# Single mutations in a nanobody modelled against a *Starkeya* DUF1496 protein

The target was the DUF1496 domain-containing protein of *Starkeya* sp. ORNL1.

Target sequence: MRTVLLTLPFILMANAAFAQAGPNSLAMSCSTARATVQQGGAVIMYSGPDIFDRFVSNVSYCEGNEWTVPAWIPTEDNPHCLVGKRCKEIELNSR

Starting nanobody, numbered sequentially along the chain: QVQLVESGGGSVQAGGSLRLSCAASGRTSSIYNMAWFRQAPGKERENVAVIRWLGGRTYYAESVKGRFTISRDNAKNTVYLQMNSLKPEDTAVYYCAAEGDGPVSGDERSAFDYWGQGTQVTVSS

In silico complex, binder last:
Amino acid sequence: MRTVLLTLPFILMANAAFAQAGPNSLAMSCSTARATVQQGGAVIMYSGPDIFDRFVSNVSYCEGNEWTVPAWIPTEDNPHCLVGKRCKEIELNSR
Amino acid sequence: QVQLVESGGGSVQAGGSLRLSCAASGRTSSIYNMAWFRQAPGKERENVAVIRWLGGRTYYAESVKGRFTISRDNAKNTVYLQMNSLKPEDTAVYYCAAEGDGPVSGDERSAFDYWGQGTQVTVSS
């Protein structure tokens, strides 16, 4: 009977919806987002469906050739929340 | 909170040498990087050297490579800038700076949370 084969592919497609994980800045206050980064040390934080970055509380969570710069993301109560820092490669001006 | 105090500035003839010191006090266990900056009259402040507190890796601006050496004494919480073969264009106020676990700052142009008051270096021709 040919109808049994049509149900298996549908079951396998249902599992992809649970792969997304991580804090979402748009679902929290700026103070909560800042606390999340401070407590976690290094945190992947989302600010949209495919908009995310790695935020750090300090440079100890960066590579040996990096320092930090301030980082902003939108939150529930603040469109320009200073949430923490991002790692950036150390570069000195030739001037 | 970290406090930085520079010393060792002064006047010297071209070709001479000076050694700057920067003593850190307060929460010094949280310092991860230290640096020297300088600002000449009418110019923007520039980073001249950086030292990682852990591992001691150093970085230099092209204009000072081979002439300046940044070093540290962790027991004294002090960073040094040995300046050799000084030129008149090295004349500036030199600032010590530190990156640590200080408050998050909005100053995108600087990685450094703490700054000293500066020490004058004058190189006469």
């Amino acid at each position: 009977m040919r109808t049994v084969l049509l149900t298996l592919p549908f079951i396998l497609m249902a599992n992809a919806a649970f792969a997304q994980a991580g804090p979402n800045s748009l679902a929290m206050s700026c103070s909560t987002a800042r606390a999340t980064v401070q407590q976690g040390g290094a945190v992947i934080m989302y600010s949209g469906p495919d908009i995310f970055d790695r935020f750090v509380s300090n440079v100890s969570y960066c590579e040996g050739n990096e320092w930090t710069v301030p980082a902003w993301i939108p939150t529930e109560d603040n469109p320009h929340c200073l949430v923490g820092k991002r790692c950036k490669e150390i570069e000195l001006n030739s001037r | 909170q970290v406090q930085l105090v520079e010393s060792g500035g002064g006047s010297v003839q071209a070709g001479g040498s000076l050694r700057l010191s920067c003593a850190a006090s307060g929460r010094t266990s949280s310092i991860y990087n230290m640096a020297w900056f300088r600002q000449a009259p009418g110019k923007e402040r520039e980073n001249v050297a950086v030292i990682r507190w852990l591992g001691g890796r150093t970085y230099y601006a092209e204009s000072v490579k081979g002439r300046f050496t940044i070093s540290r004494d962790n027991a004294k919480n002090t960073v040094y800038l040995q300046m050799n073969s000084l030129k008149p264009e090295d004349t500036a106020v030199y600032y010590c700076a530190a990156e640590g676990d200080g408050p998050v700052s909005g100053d995108e142009r600087s990685a450094f949370d703490y700054w000293g008051q500066g020490t004058q270096v004058t190189v006469s021709s």

All structures and effects on binding reported here were computed, and none was measured experimentally.

## Design 1: Arg57 to His

Mutating Arg57 to His in CDR2 of the nanobody left predicted binding about the same. Neither side chain made steady contact with the target, which probably explains why the change in length and charge mattered so little. The starting sequence remained the baseline.

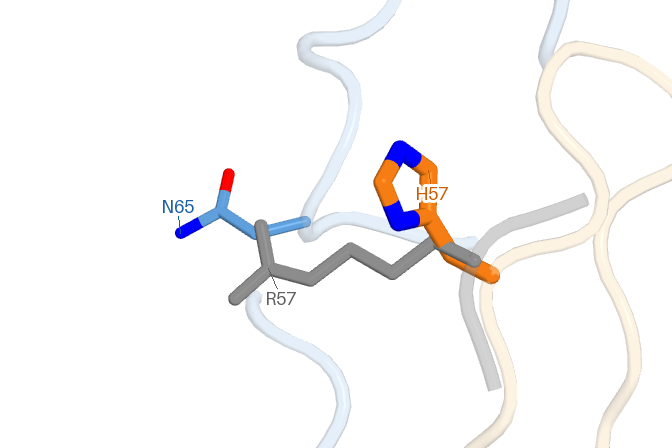
Arg57 to His near target Asn65, with the old side chain in gray, the new one in orange and the target in blue. The close-ups each come from a single predicted structure, whose polar contacts are dashed; the text goes by what most predictions agree on, which may be fewer bonds.

## Design 2: Tyr32 to His

Predicted binding was also essentially unchanged by Tyr32 to His in CDR1. The tyrosine had rested against Asn58, Val59 and Ser60 in a target loop. The smaller histidine reached only Val59, while the nanobody's framework residue Asn47 gained contact with target Trp67. Full coverage of the loop therefore seemed dispensable. The baseline kept Tyr32.

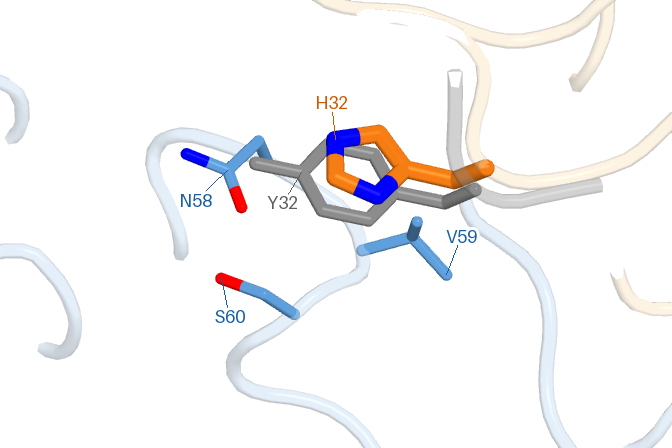
Tyr32 to His beside target Asn58, Val59 and Ser60.

## Design 3: Val50 to Asp

Val50 to Asp, in CDR2, was expected to hurt binding and was not retained. Valine had made a nonpolar contact with target Leu92, whereas the aspartate variant could not be placed reliably on the target. A carboxylate is costly to strip of water, and a leucine side chain offers no polar partner in return, which may account for the loss.

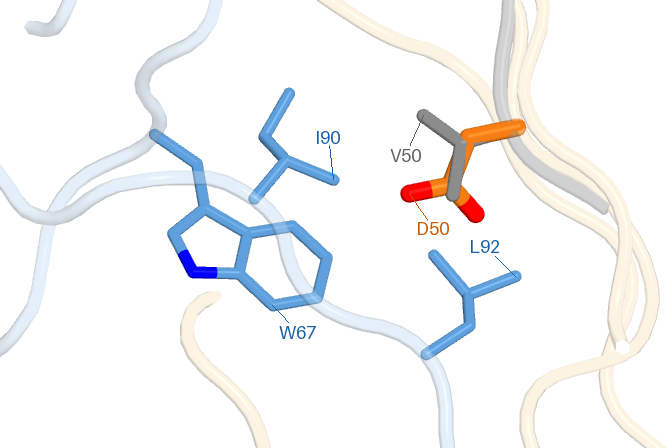
Val50 to Asp, overlaid on the baseline pose, with target Trp67, Ile90 and Leu92.

## Design 4: Glu99 to Val

With Glu99 to Val in CDR3, predicted binding was weaker. The glutamate had touched target Val59 and hydrogen-bonded to target Thr68, including its backbone. The variant had no dependable bound model, but a short, nonpolar side chain cannot supply such bonds, so the position probably needed reach and a polar tip. Glu99 stayed.

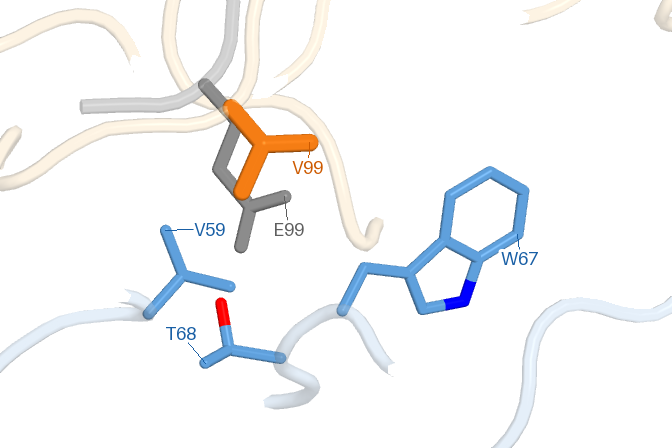
Glu99 to Val with target Val59, Trp67 and Thr68.

## Design 5: Phe112 to Ala

Shortening Phe112 to Ala in CDR3 weakened predicted binding. The phenyl ring had lain against Trp67 on a target strand, and without it the binding arrangement became uncertain. A methyl group presumably covered too little of the tryptophan's broad face. The baseline was unchanged.

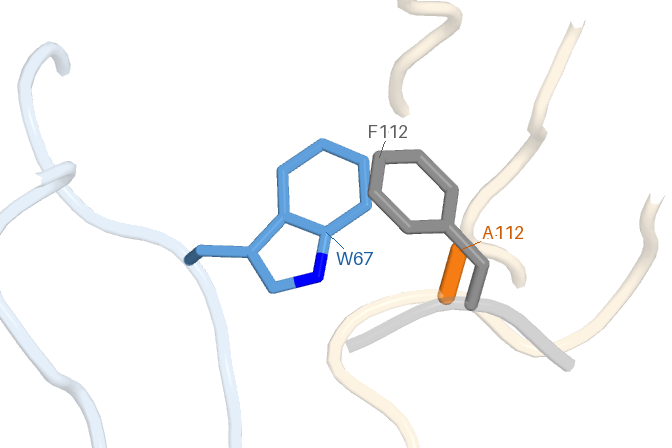
Phe112 to Ala next to target Trp67.

## Design 6: Val104 to Phe

Val104 to Phe, also in CDR3, made predicted binding much stronger. Like valine, phenylalanine sat against Leu82, Gly84 and Lys85 on a target strand, and its backbone added a hydrogen bond to Gln38 in a target helix. Glycine leaves a strand's surface exposed, so a flat ring may have fitted over Gly84, between the leucine and the aliphatic stem of the lysine, more fully than valine could.

Other contacts adjusted too. Nanobody Asn47 met target Trp67, Arg52 met target Ile90, and Asp101 formed a backbone hydrogen bond with target Asn58. Nanobody Tyr32 left Asn58, and Glu99 lost its bond to the backbone of target Thr68. This design became the baseline.

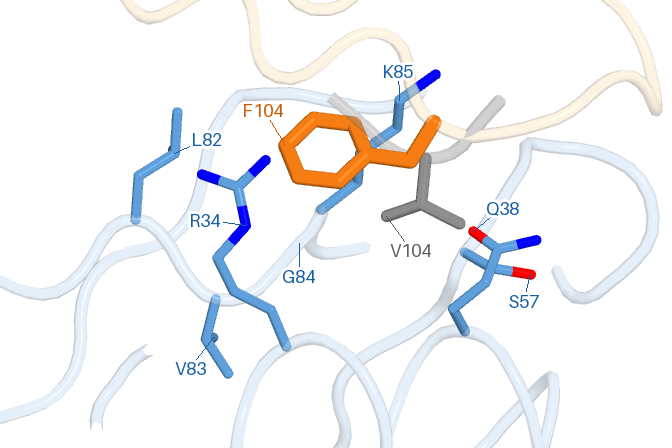
Val104 to Phe, with the earlier nanobody overlaid on the new pose, among target Gln38, Leu82, Gly84 and Lys85.

## Design 7: Ala111 to Pro

Ala111 to Pro in CDR3 was expected to hurt binding. In the new baseline, alanine lay against target Thr68, Val69, Pro70 and Lys85, with a backbone hydrogen bond to Lys85. Proline touched only target Trp67, and the nanobody shifted. Its Trp53 reached target Ser60 and its Glu99 regained the Thr68 backbone, but the Asn47 contact with Trp67 and the Asp101 bond to Asn58 were lost.

Proline adds bulk, restricts the backbone and lacks an amide hydrogen, any of which could have hindered a close approach to the target strands. It was not carried forward.

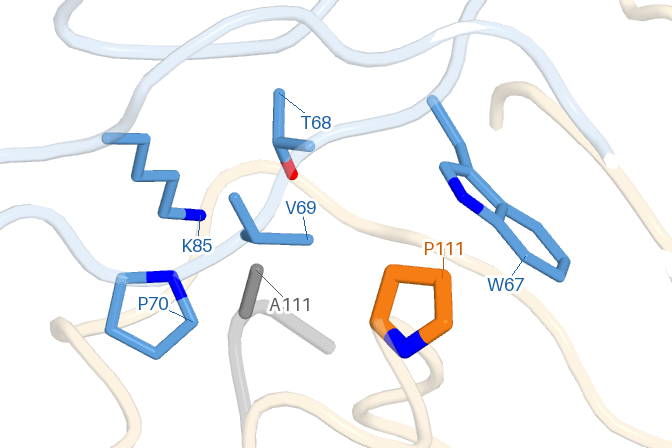
Ala111 to Pro with target Trp67, Thr68, Val69, Pro70 and Lys85.

## Design 8: Arg52 to Pro

Arg52 to Pro in CDR2 had no clear effect on predicted binding. Arginine had contacted target Gly64 and Ile90 and hydrogen-bonded to the Gly64 backbone, whereas proline only grazed these residues. Nanobody Asn33 gained a bond to the backbone of target Glu66, and Tyr32 and Trp53 picked up target Asn58 and Ser60, respectively. These gains may have offset the arginine's absence and the contacts lost by nanobody Asn47, Asp101 and Ala111. The baseline retained Arg52.

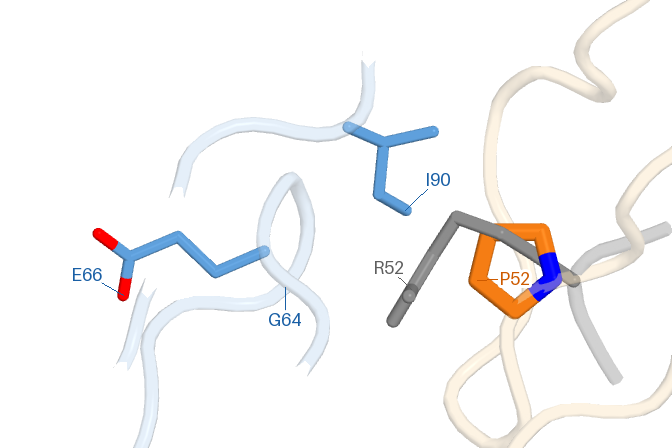
Arg52 to Pro near target Gly64, Glu66 and Ile90.

## Design 9: Phe112 to Leu

Predicted binding was much weaker after Phe112 to Leu. Leucine still touched target Trp67, as nanobody Glu99 now did too, but neighbouring Ala111 drew away from target Thr68 and lost its packing against Lys85. Hydrophobic contact alone was apparently insufficient. The flat phenyl ring may have both matched the tryptophan and held the adjacent loop in place. Phe112 was kept.

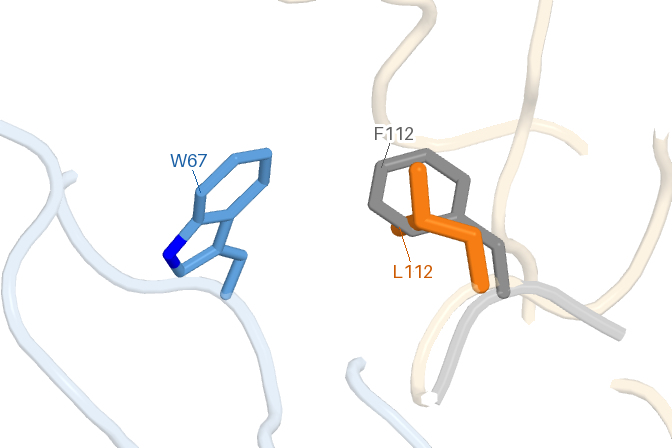
Phe112 to Leu against target Trp67.

## Design 10: Phe104 to Tyr

Phe104 to Tyr left predicted binding roughly level. Tyrosine covered the same target residues, Leu82, Gly84 and Lys85, although the backbone bond to target Gln38 disappeared. This suggested that the aromatic ring mattered more than that bond and that the site had room for a hydroxyl. The baseline continued with phenylalanine.

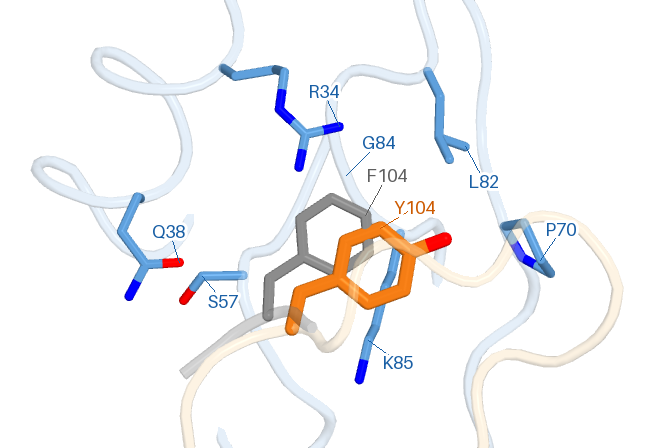
Phe104 to Tyr with target Gln38, Leu82, Gly84 and Lys85.

## Design 11: Phe112 to Tyr

Phe112 to Tyr was expected to hurt binding severely and was set aside. The baseline's contact with target Trp67 gave way to a complex that could not be modelled with confidence, so contacts could not reveal the cause. The hydroxyl may have lacked space or a hydrogen-bonding partner. Taken with alanine and leucine, this pointed to a site needing an unsubstituted phenyl ring.

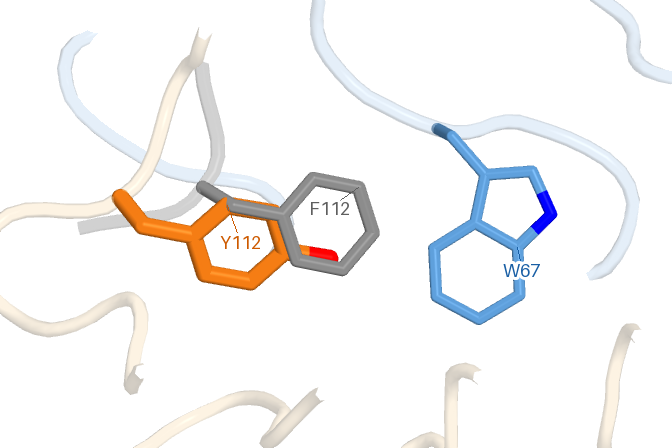
Phe112 to Tyr beside target Trp67.

## Design 12: Ala111 to Gly

Ala111 to Gly was expected to help binding. Alanine's packing against target Thr68, Val69, Pro70 and Lys85 was lost, but glycine kept the backbone hydrogen bond to Lys85 and added another to Thr68. Removing the methyl group probably let the loop lie closer or adopt a better bonding geometry, consistent with the weaker prediction for proline. This design, carrying Phe104 and Gly111, became the baseline.

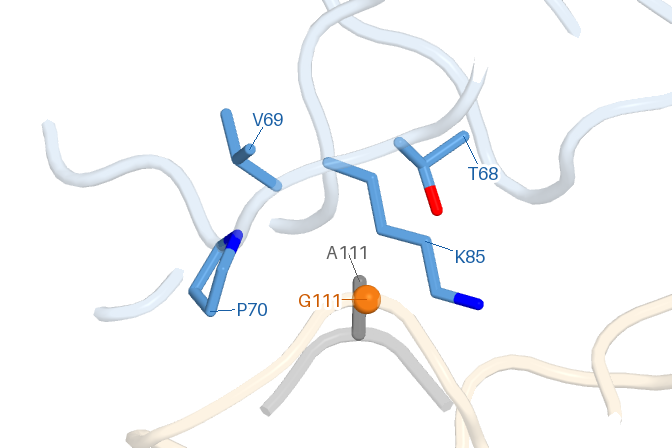
Ala111 to Gly with target Thr68, Val69, Pro70 and Lys85.

## Design 13: Phe104 to Val

Reverting Phe104 to Val made predicted binding far weaker. Of the ring's target partners, Leu82, Gly84 and Lys85, valine retained only Lys85. Nanobody Glu108 also lost contact with Leu82, while Glu99 gained packing against target Thr68. Gly111 thus did not make the ring redundant. Phe104 had no bond to target Gln38 in this baseline, further suggesting that its benefit came from covering the strand. It was retained.

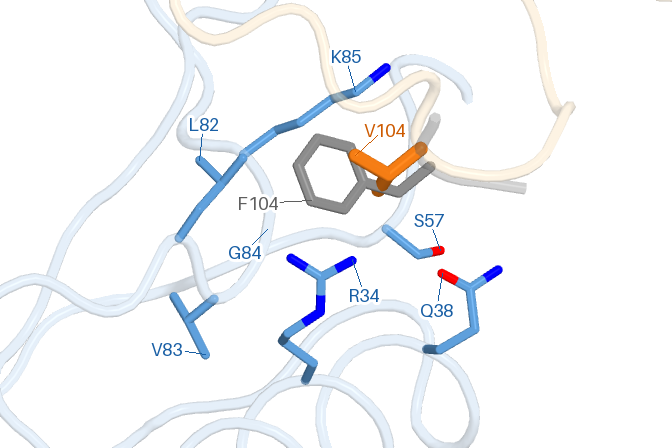
Phe104 to Val with target Leu82, Gly84 and Lys85.

## Design 14: Tyr59 to Trp

Tyr59 to Trp in CDR2 sharply weakened predicted binding. Tyrosine had leaned on target Ile90, but no trustworthy placement emerged for the variant. The wider indole may have been too bulky, or the hydroxyl may have been needed, and the contacts could not distinguish these explanations. The baseline kept Tyr59.

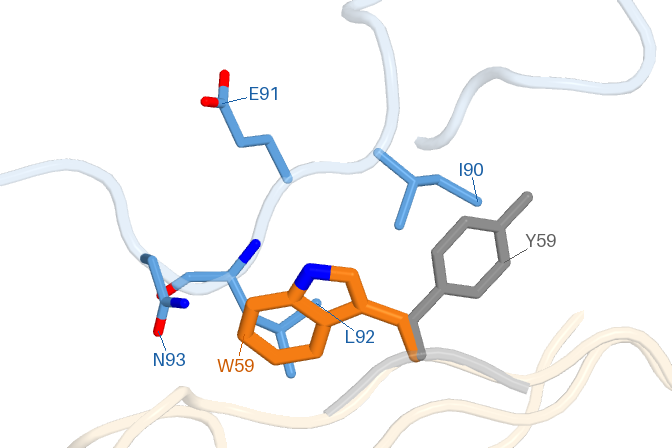
Tyr59 to Trp, overlaid on the baseline pose, with target Ile90, Glu91, Leu92 and Asn93.

## Design 15: Tyr32 to Phe

Tyr32 to Phe made little difference to predicted binding. Both rings rested on target Val59 and Ser60, so the hydroxyl appeared to contribute little, in keeping with the earlier tolerance of histidine. The mutation was not adopted.

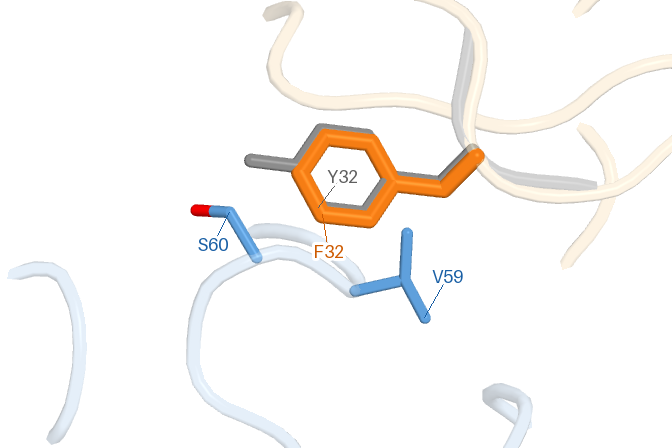
Tyr32 to Phe beside target Val59 and Ser60.

## Design 16: Gly111 to Ile

Gly111 to Ile was expected to hurt binding greatly and was discarded. Glycine had formed backbone hydrogen bonds to target Thr68 and Lys85, whereas the isoleucine variant yielded no reliable binding geometry. Its branched side chain probably could not fit where the backbone approached the target so closely, agreeing with the preference for glycine over alanine and alanine over proline.

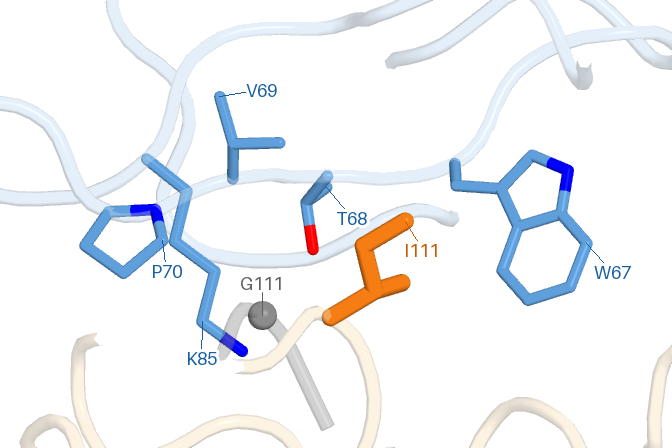
Gly111 to Ile with target Trp67, Thr68, Val69, Pro70 and Lys85.

## The resulting nanobody and the target's preferences

Design 12 was the best overall, combining Val104 to Phe with Ala111 to Gly. Its interface was modelled with confidence, and its predicted binding was much stronger than that of the starting nanobody.

Final sequence: QVQLVESGGGSVQAGGSLRLSCAASGRTSSIYNMAWFRQAPGKERENVAVIRWLGGRTYYAESVKGRFTISRDNAKNTVYLQMNSLKPEDTAVYYCAAEGDGPFSGDERSGFDYWGQGTQVTVSS

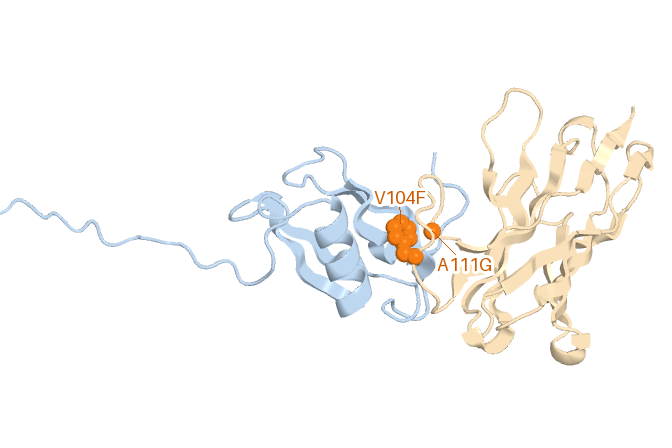
The final complex, with the target in pale blue, the nanobody in pale orange and the mutated positions 104 and 111 as orange spheres.

The predictions favored an interface carried largely by CDR3. They called for an aromatic ring, Phe or Tyr, at nanobody position 104 over target Leu82, Gly84 and Lys85, and for glycine at 111, whose backbone bonded to target Thr68 and Lys85. At 112 they favored phenylalanine against target Trp67, and at 99 a glutamate able to hydrogen-bond to Thr68.

In CDR2, they favored nonpolar Val50 beside target Trp67 and Leu92, and Tyr59 against target Ile90. Nanobody positions 32, 52 and 57 tolerated the mutations tried. The salt bridge from nanobody Asp113 to target Lys85 was present in both the starting and final models, but its contribution was not tested.

The choices to avoid in the nanobody, judged by predicted binding, were aspartate at 50, tryptophan at 59, valine at 99 or 104, bulky or rigid residues at 111, and smaller or hydroxyl-bearing replacements for Phe112.